# Side-chain preferences at a nanobody interface with HypB

The nanobody studied here covers a surface of helices and loops on HypB, a bacterial hydrogenase maturation factor, where nonpolar patches lie among charged side chains and exposed backbone.

Target sequence: MEKVNDRLVQLEIDVLNANDKKAQQNREKFLNKHILALNLVSSPGSGKTTLLCKTIERISKDFKLAVIEGDQQTLNDAERIRATGCRAIQINTGEGCHLDAEMIDEACEKIKPEDRSILFIENVGNLVCPAAFDLGEDCKVVVLSVTEGEDKPIKYPDMFAASSVMLLNKIDLLPYLDFDVEKCKEYAKRVNPDIEIIEVSATKGTGMNEWIGWLKNRFSRLA

Starting nanobody: EVQLVESGGGVVQPGRSLRLSCAASGFEIYKFTMHWVRQAPGKGLEWIGNINFFGFTNYNPSLKSLVTISRDDSTNTLYLQMNSLRAEDTAIYYCARFVVDPGRRARFYWGKGTLVTVSS

The two are predicted to dock like this:
């Protein structure tokens, strides 16, 4: 007998069940091959693609890498990633605001991430839609720029609650902005007391060593 | 016993408005982020919007001008107001409760759905 208060009978909602099943299949494939799959999520303008490119440049000597790029009607982010020398495949979501587990499975059949590698999934730039869809990733990494509102964690709590780490990006701009870093952290911790917060500037390199350390630690602990 | 029951669906003419309800029992809806999601025939899931436990609402940008989500804490009921309905709004509409399991796995627990058909 399952416990009552967590047992919403997942009444035969066939399509919703299908995504969760596919996501679990993806997760098992990644774990069996020791692939660290990370779901990078943000709003538009967070600097997510630049941050990813700078991350790749720093770790490509140490890790085999692949990127799945989710994008709404543009063609350019995958090209930026390929310019780093990293393999990348683009999923065009059209006007859709999220990726789903079937899209990830199909992309993986084409890009074929190597054993003992890191797979970055760069999700569509939306802080809400992607929280609703498990892809089979190990965890979500939420990217928030100091050019955004410090209250985003309480406006979009699902994403921050579901994320293991928040990368607070573009901190080199703080002298020019009225962004309250401590309030932002307070909101994030209120939503998710266990969230790790790393302040970075992708372009200046500040905080990138801490972020890379987090990645290496996560990779080594992958069960 | 925890349940989510949607109602208010049916056949409606294009251009009309419709309000869907989601009656919750076994928990207090104001303590959770509550969502509306739909699935049109032959299509994947489309997220409509939510109202979070801090009281903020968020909407799919493609639908933002056409929908409003609200809740009534005294009746433990979530609402979806849809305006200017179009044939492409024909779908099964689901309400859902967002939960984060131990280990930070996001889960959605879904109602049974209610069918809306927009037809002349």
């Amino acid at each position: 007998m399952e416990k009552v208060n967590d047992r919403l009978v997942q009444l035969e909602i066939d399509v919703l069940n299908a995504n969760d099943k596919k996501a679990q299949q993806n997760r098992e494939k990644f774990l069996n091959k020791h692939i660290l799959a990370l779901n990078l999520v943000s709003s538009p303008g967070s600097g997510k693609t630049t941050l990813l490119c700078k991350t790749i440049e720093r770790i490509s000597k140490d890790f085999k890498l692949a990127v799945i790029e989710g994008d709404q009607q543009t063609l350019n982010d995958a090209e930026r990633i390929r310019a780093t020398g990293c393999r990348a495949i683009q999923i065009n979501t059209g006007e859709g605001c999220h990726l789903d587990a079937e899209m990830i499975d199909e992309a993986c059949e084409k890009i074929k991430p190597e054993d003992r590698s890191i797979l970055f999934i760069e999700n569509v730039g939306n802080l809400v839609c992607p929280a609703a869809f498990d892809l089979g990733e190990d965890c979500k990494v939420v990217v928030l720029s100091v050019t955004e509102g410090e209250d985003k964690p309480i406006k979009y709590p699902d994403m921050f609650a579901a994320s293991s780490v928040m990368l607070l990006n573009k901190i080199d701009l703080l002298p020019y902005l009225d962004f309250d870093v401590e309030k932002c952290k307070e909101y994030a911790k209120r939503v998710n007391p266990d969230i790790e917060i790393i302040e970075v500037s992708a372009t200046k390199g500040t905080g990138m060593n801490e972020w890379i350390g987090w990645l290496k630690n996560r990779f080594s602990r992958l069960a | 016993e925890v349940q989510l029951v949607e109602s208010g669906g049916g056949v409606v003419q294009p251009g009309r408005s419709l309000r869907l309800s989601c009656a919750a029992s076994g928990f207090e809806i104001y303590k959770f982020t509550m969502h509306w999601v739909r699935q049109a025939p032959g299509k994947g899931l489309e997220w409509i919007g939510n109202i979070n436990f801090f009281g903020f609402t968020n909407y799919n940008p493609s639908l933002k001008s056409l929908v409003t989500i609200s809740r009534d804490d005294s009746t433990n009921t979530l609402y979806l107001q849809m305006n200017s309905l179009r044939a492409e709004d024909t779908a099964i509409y689901y309400c859902a409760r967002f939960v984060v399991d131990p280990g930070r796995r996001a889960r959605f627990y879904w109602g049974k759905g209610t069918l809306v058909t927009v037809s002349s």

Numbering runs sequentially along each chain, without an antibody scheme. In the starting complex, CDR1 meets target Asp158, CDR2 covers the stretch from Ile154 to Pro157, CDR3 reaches Ala132 and Arg27, and the framework rests against Leu16 and Val128. Every structure and every verdict on binding comes from prediction, not measurement. Each mutant is made from, and compared with, the best design so far, called the incumbent. Mutated residues always belong to the binder.

## 1. Position 58

Arginine in place of Asn58, in CDR2, greatly reduces predicted binding. The asparagine lies against target Val128 and Tyr156 and hydrogen-bonds to the Lys155 backbone, whereas the mutant cannot be placed reliably. A long, charged side chain probably cannot reproduce this close fit.

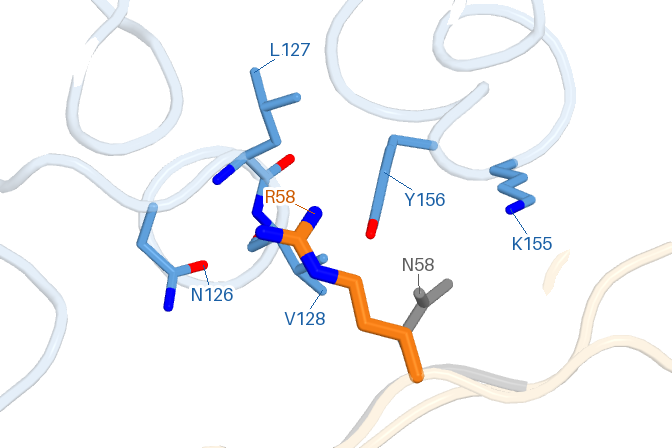
Arginine (orange) in place of Asn58 (gray), overlaid on the incumbent's pose, with target Val128, Lys155 and Tyr156 among the residues in blue. The close-ups each come from a single predicted structure, whose polar contacts are dashed; the description keeps to bonds found in a majority of the models.

## 2. Position 52

With glutamate in place of Asn52, also in CDR2, the mutant ranks far lower. Asn52 hydrogen-bonds to the backbone of target Ile154 and Lys155 and touches Pro157. Glutamate yields no dependable complex, plausibly because it is longer and lacks the amide's hydrogen-bond donor.

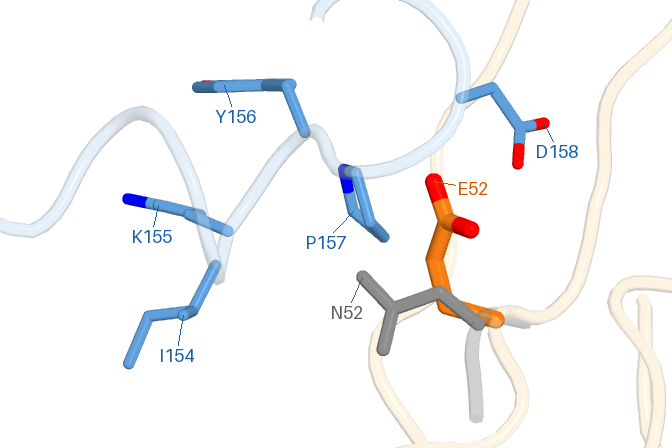
Glutamate in place of Asn52, beside target Ile154 through Asp158.

## 3. Position 33

Isoleucine in place of Thr33, in CDR1, underperforms severely in silico. Threonine sits against target Asp158 and hydrogen-bonds to it, while the mutant's placement is uncertain. Isoleucine keeps the branched shape but has no hydroxyl, which likely deprives the carboxylate of a partner.

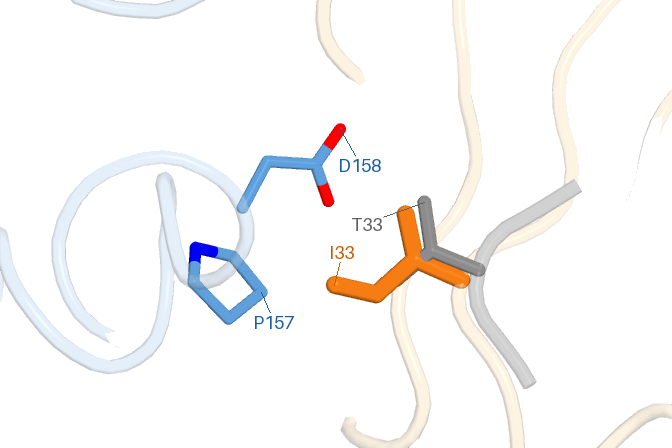
Isoleucine in place of Thr33, with target Pro157 and Asp158.

## 4. Position 106

Glycine in place of Ala106, in CDR3, greatly improves predicted binding, and this mutant becomes the incumbent. Alanine grazes target Ala131 and Ala162; glycine also brushes Ala132, Phe133 and Asp134. Binder Phe98 gains contact with target Ala132, and binder Arg104 a hydrogen bond to the target's Ala161 backbone. Losing the methyl group may let the loop settle closer.

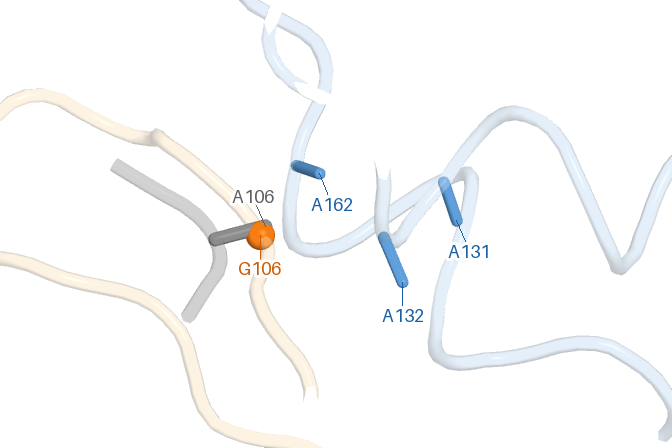
Glycine in place of Ala106, with target Ala131, Ala132 and Ala162.

## 5. Position 105

Aspartate in place of Arg105, in CDR3, ranks far below the incumbent. Arg105 rests against target Arg27 despite their shared positive charge, so an acid might seem a better partner, yet no credible binding mode emerges. The long side chain's packing may outweigh the repulsion, and nearby target acids may disfavor aspartate.

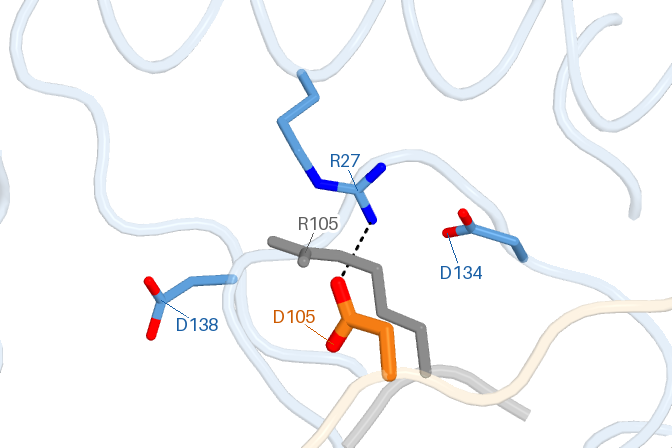
Aspartate in place of Arg105, with target Arg27, Asp134 and Asp138.

## 6. Positions 105 and 107

Glutamate in place of Arg105, together with glycine in place of Arg107, sharply reduces predicted binding. In the incumbent, the first of these CDR3 arginines touches target Arg27 and the second forms a salt bridge with target Asp20. The mutant has no reliable pose. Glycine cannot form that bridge, but the two effects are inseparable here.

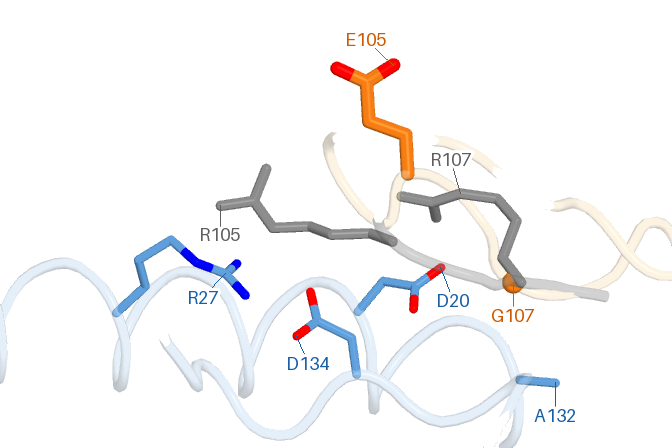
Glutamate in place of Arg105 and glycine in place of Arg107, overlaid on the incumbent's pose, near target Asp20 and Arg27.

## 7. Position 108

Leucine in place of Phe108, in CDR3, ranks lower. Both side chains lie against target Ala132, so the contacts alone do not explain the difference. A flat ring may cover this small nonpolar residue more fully.

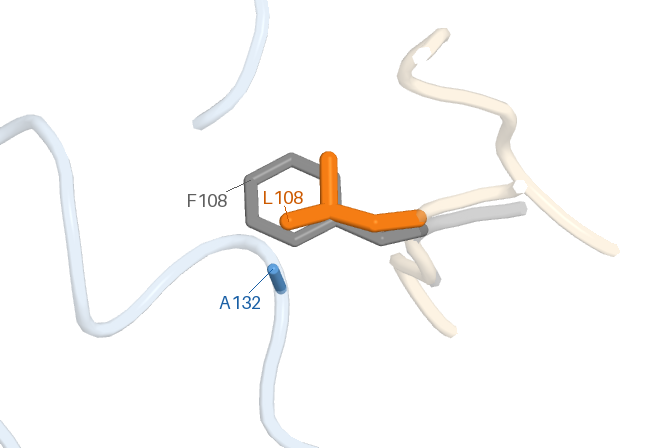
Leucine in place of Phe108, with target Ala132.

## 8. Position 105

Tryptophan in place of Arg105 underperforms by a wide margin in silico. Where arginine meets target Arg27, the bulky ring gives no trustworthy arrangement. Since both an acid and an aromatic fare poorly, the site may need arginine's flexible reach, its charge, or both.

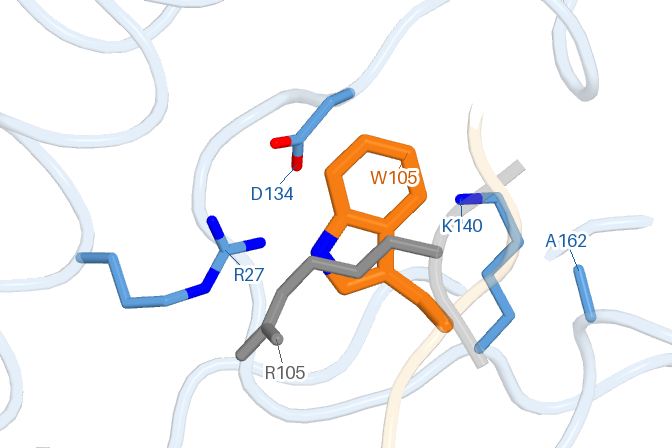
Tryptophan in place of Arg105, with target Arg27, Asp134, Lys140 and Ala162.

## 9. Position 52

With methionine in place of Asn52, predicted binding is again much reduced. The complex is too uncertain to assign contacts, but methionine cannot replace the amide's hydrogen bonds to the target backbone at Ile154 and Lys155. Its neutrality suggests that charge is not glutamate's only problem.

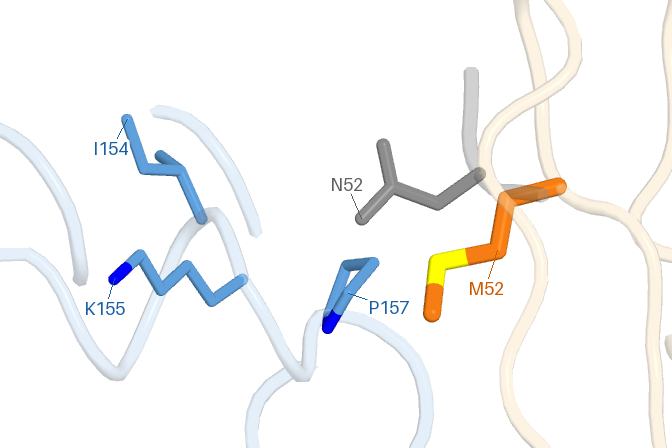
Methionine in place of Asn52, with target Ile154, Lys155 and Pro157.

## 10. Position 53

Glutamine in place of Phe53, in CDR2, outperforms the incumbent in silico and is carried forward. The phenylalanine touches target Pro157 in the starting complex but has no persistent contact in the Gly106 design. Glutamine does rest on Pro157, and a polar side chain may better suit a partly exposed position.

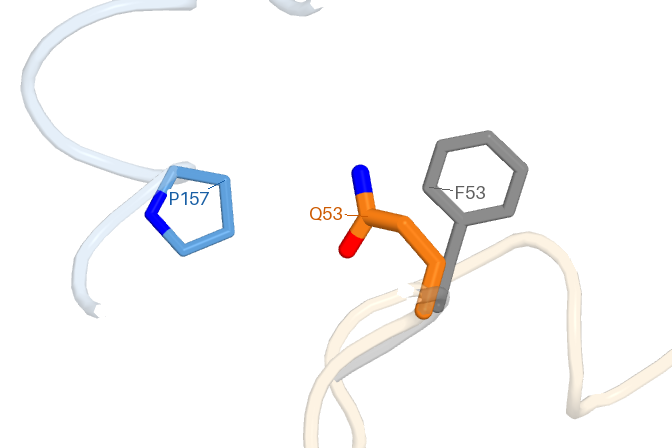
Glutamine in place of Phe53, with target Pro157.

## 11. Positions 54 and 106

The mutant with tryptophan in place of Phe54 and proline in place of Gly106 ranks far lower. In CDR2, tryptophan keeps phenylalanine's contacts with target Ile154, Pro157, Arg190 and Val191. Proline exchanges glycine's broad, light contact for packing against target Ala162. Binder Gln53 leaves Pro157, and binder Arg104 loses its bond to the target's Ala161 backbone and its salt bridge with Asp194. A stiffened CDR3 is a plausible cause, although neither mutation is isolated.

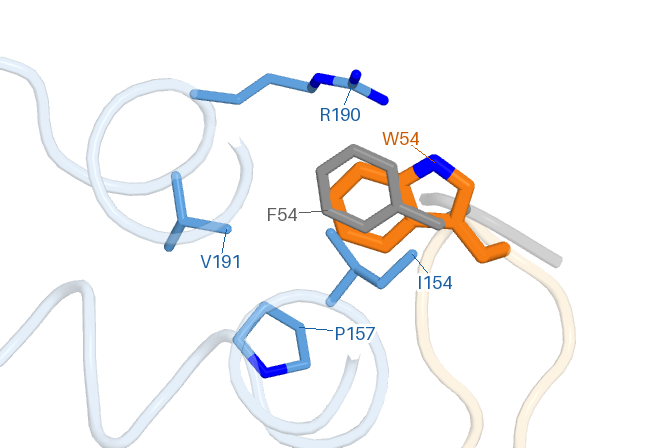
Tryptophan in place of Phe54, with target Ile154, Pro157, Arg190 and Val191.

## 12. Position 30

Serine in place of Tyr30, in CDR1, leaves predicted binding essentially unchanged, and the incumbent stays. Neither residue engages the target consistently. Framework contacts shift without evident consequence: Tyr94 gains target Leu16, while Gln39 loses its hydrogen bond to target Glu12 and Ile92 leaves target Val9.

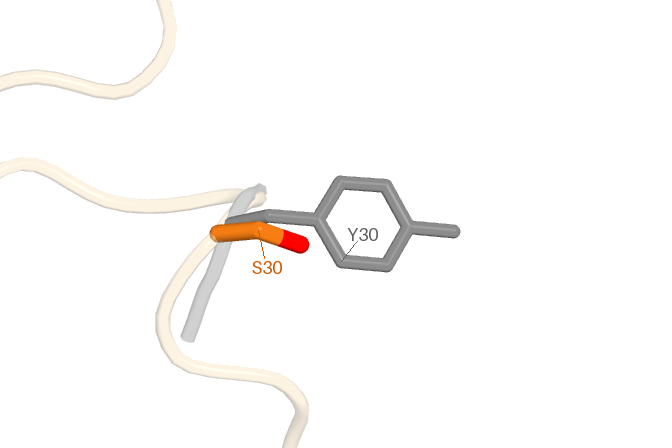
Serine in place of Tyr30, with no target residue near enough to draw.

## 13. Positions 35 and 52

Threonine in place of His35, combined with leucine in place of Asn52, strongly reduces predicted binding. The CDR1 histidine hydrogen-bonds to target Asp158, which the shorter threonine does not engage. Leucine keeps target Pro157 but forfeits the backbone hydrogen bonds. Binder Gln53 and Phe54 lose target Pro157 and Ile154, respectively, although the framework gains some packing. Lost polar pairing probably matters, but each mutation's share is unknown.

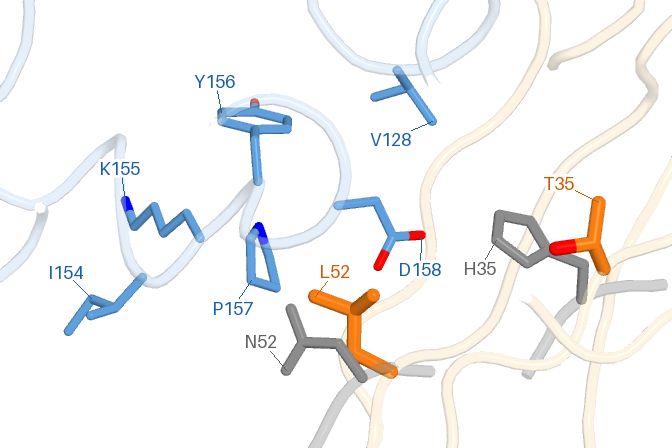
Leucine in place of Asn52 and threonine in place of His35, with target Val128 and Ile154 through Asp158.

## 14. Position 32

Tyrosine in place of Phe32, in CDR1, ranks about level with the incumbent and is not retained. Neither ring makes lasting target contact, so the added hydroxyl presumably has little to act on. Binder Gln39 and Ile92 again release target Glu12 and Val9 at no apparent cost.

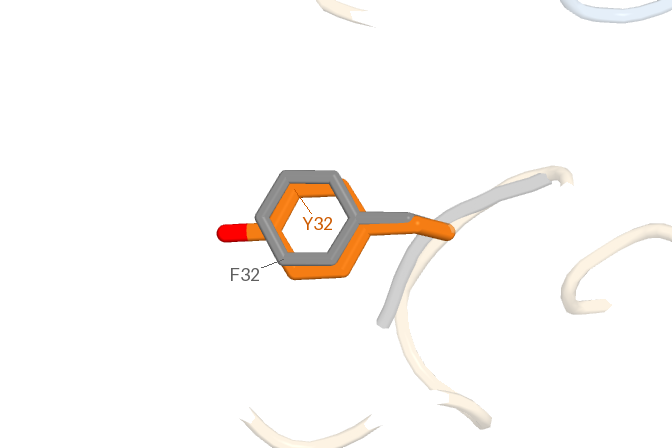
Tyrosine in place of Phe32, with no target residue within drawing range.

## 15. Positions 53 and 103

With proline in place of Gln53 and tyrosine in place of Gly103, predicted binding is improved, and both mutations enter the incumbent. Proline gives up glutamine's contact with target Pro157, and CDR3 position 103 has no stable target contact before or after. Binder Tyr94 gains target Leu16 and binder Gln39 loses target Glu12, but both shifts also accompany the neutral Ser30 mutant. The contacts therefore do not explain the gain, and neither mutation can be credited alone.

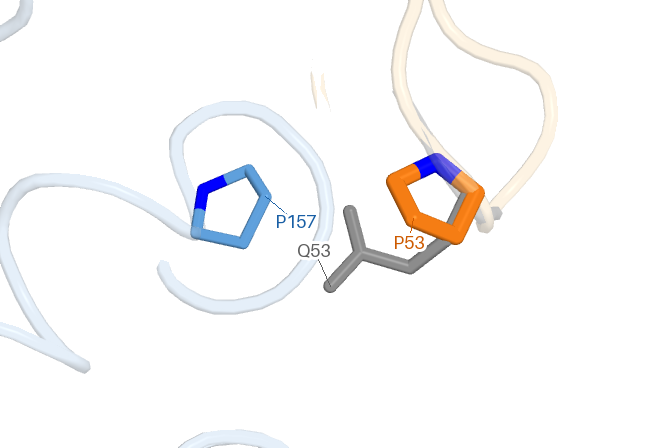
Proline in place of Gln53, with target Pro157.

## 16. Position 98

Histidine in place of Phe98, in CDR3, underperforms markedly in silico. Phenylalanine spans target Ala131, Ala132 and Asp158; histidine keeps Asp158 and hydrogen-bonds to it, but loses the alanines. Framework Leu45, Trp47 and Tyr94 also lose target Phe133, Cys129 and Leu16, respectively. Nonpolar coverage appears to be worth more here than the added bond.

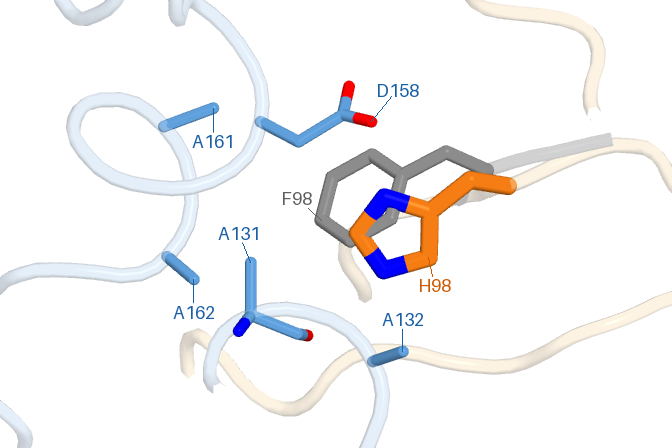
Histidine in place of Phe98, with target Ala131, Ala132 and Asp158.

## 17. Positions 56 and 98

Pairing isoleucine in place of Phe56 with histidine in place of Phe98 ranks far lower. In the incumbent, Phe56 of CDR2 covers target Ile154 and Lys155, and Phe98 covers target Ala131, Ala132 and Asp158. The mutant cannot be positioned with confidence. Because His98 is damaging by itself, isoleucine's effect remains unresolved.

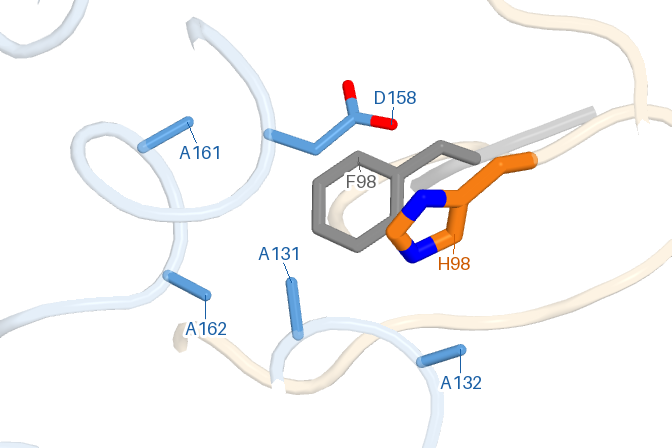
Histidine in place of Phe98 in the double mutant, with target Ala131, Ala132 and Asp158.

## What the predictions favor

The best design is mutant 15, which differs from the start by Pro53, Tyr103 and Gly106. It ranks far higher than the starting nanobody, and its interface is predicted with confidence.

Final nanobody: EVQLVESGGGVVQPGRSLRLSCAASGFEIYKFTMHWVRQAPGKGLEWIGNINPFGFTNYNPSLKSLVTISRDDSTNTLYLQMNSLRAEDTAIYYCARFVVDPYRRGRFYWGKGTLVTVSS

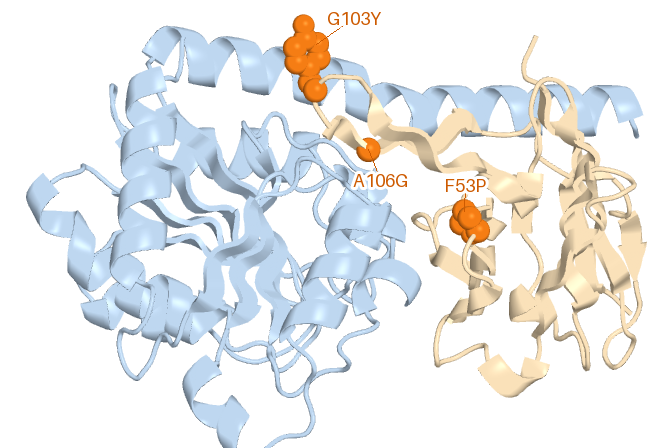
The final complex, with HypB in pale blue, the nanobody in pale orange and side chains that differ from the start as orange spheres.

The predictions favor precise polar partners on this surface: binder Thr33 and His35 for target Asp158, and the short amides of Asn52 and Asn58 for the target backbone around Lys155. They prefer phenylalanine at binder positions 98 and 108, over the target's alanine patch. Binder Phe54, Phe56 and framework residues such as Leu45, Trp47 and Trp110 supply further packing, though none is varied alone.

In CDR3, the predictions favor a small, flexible glycine at 106 and arginine at 105, flanked by salt bridges from Arg104 and Arg107 to target Asp194 and Asp20. Positions 30, 32, 53 and 103 accept the substitutions tried. The changes to avoid are removing hydrogen-bonding groups from the polar core, lengthening its amides, trading the packing of Phe98 for a polar contact, and reversing a charge merely because a like charge lies nearby.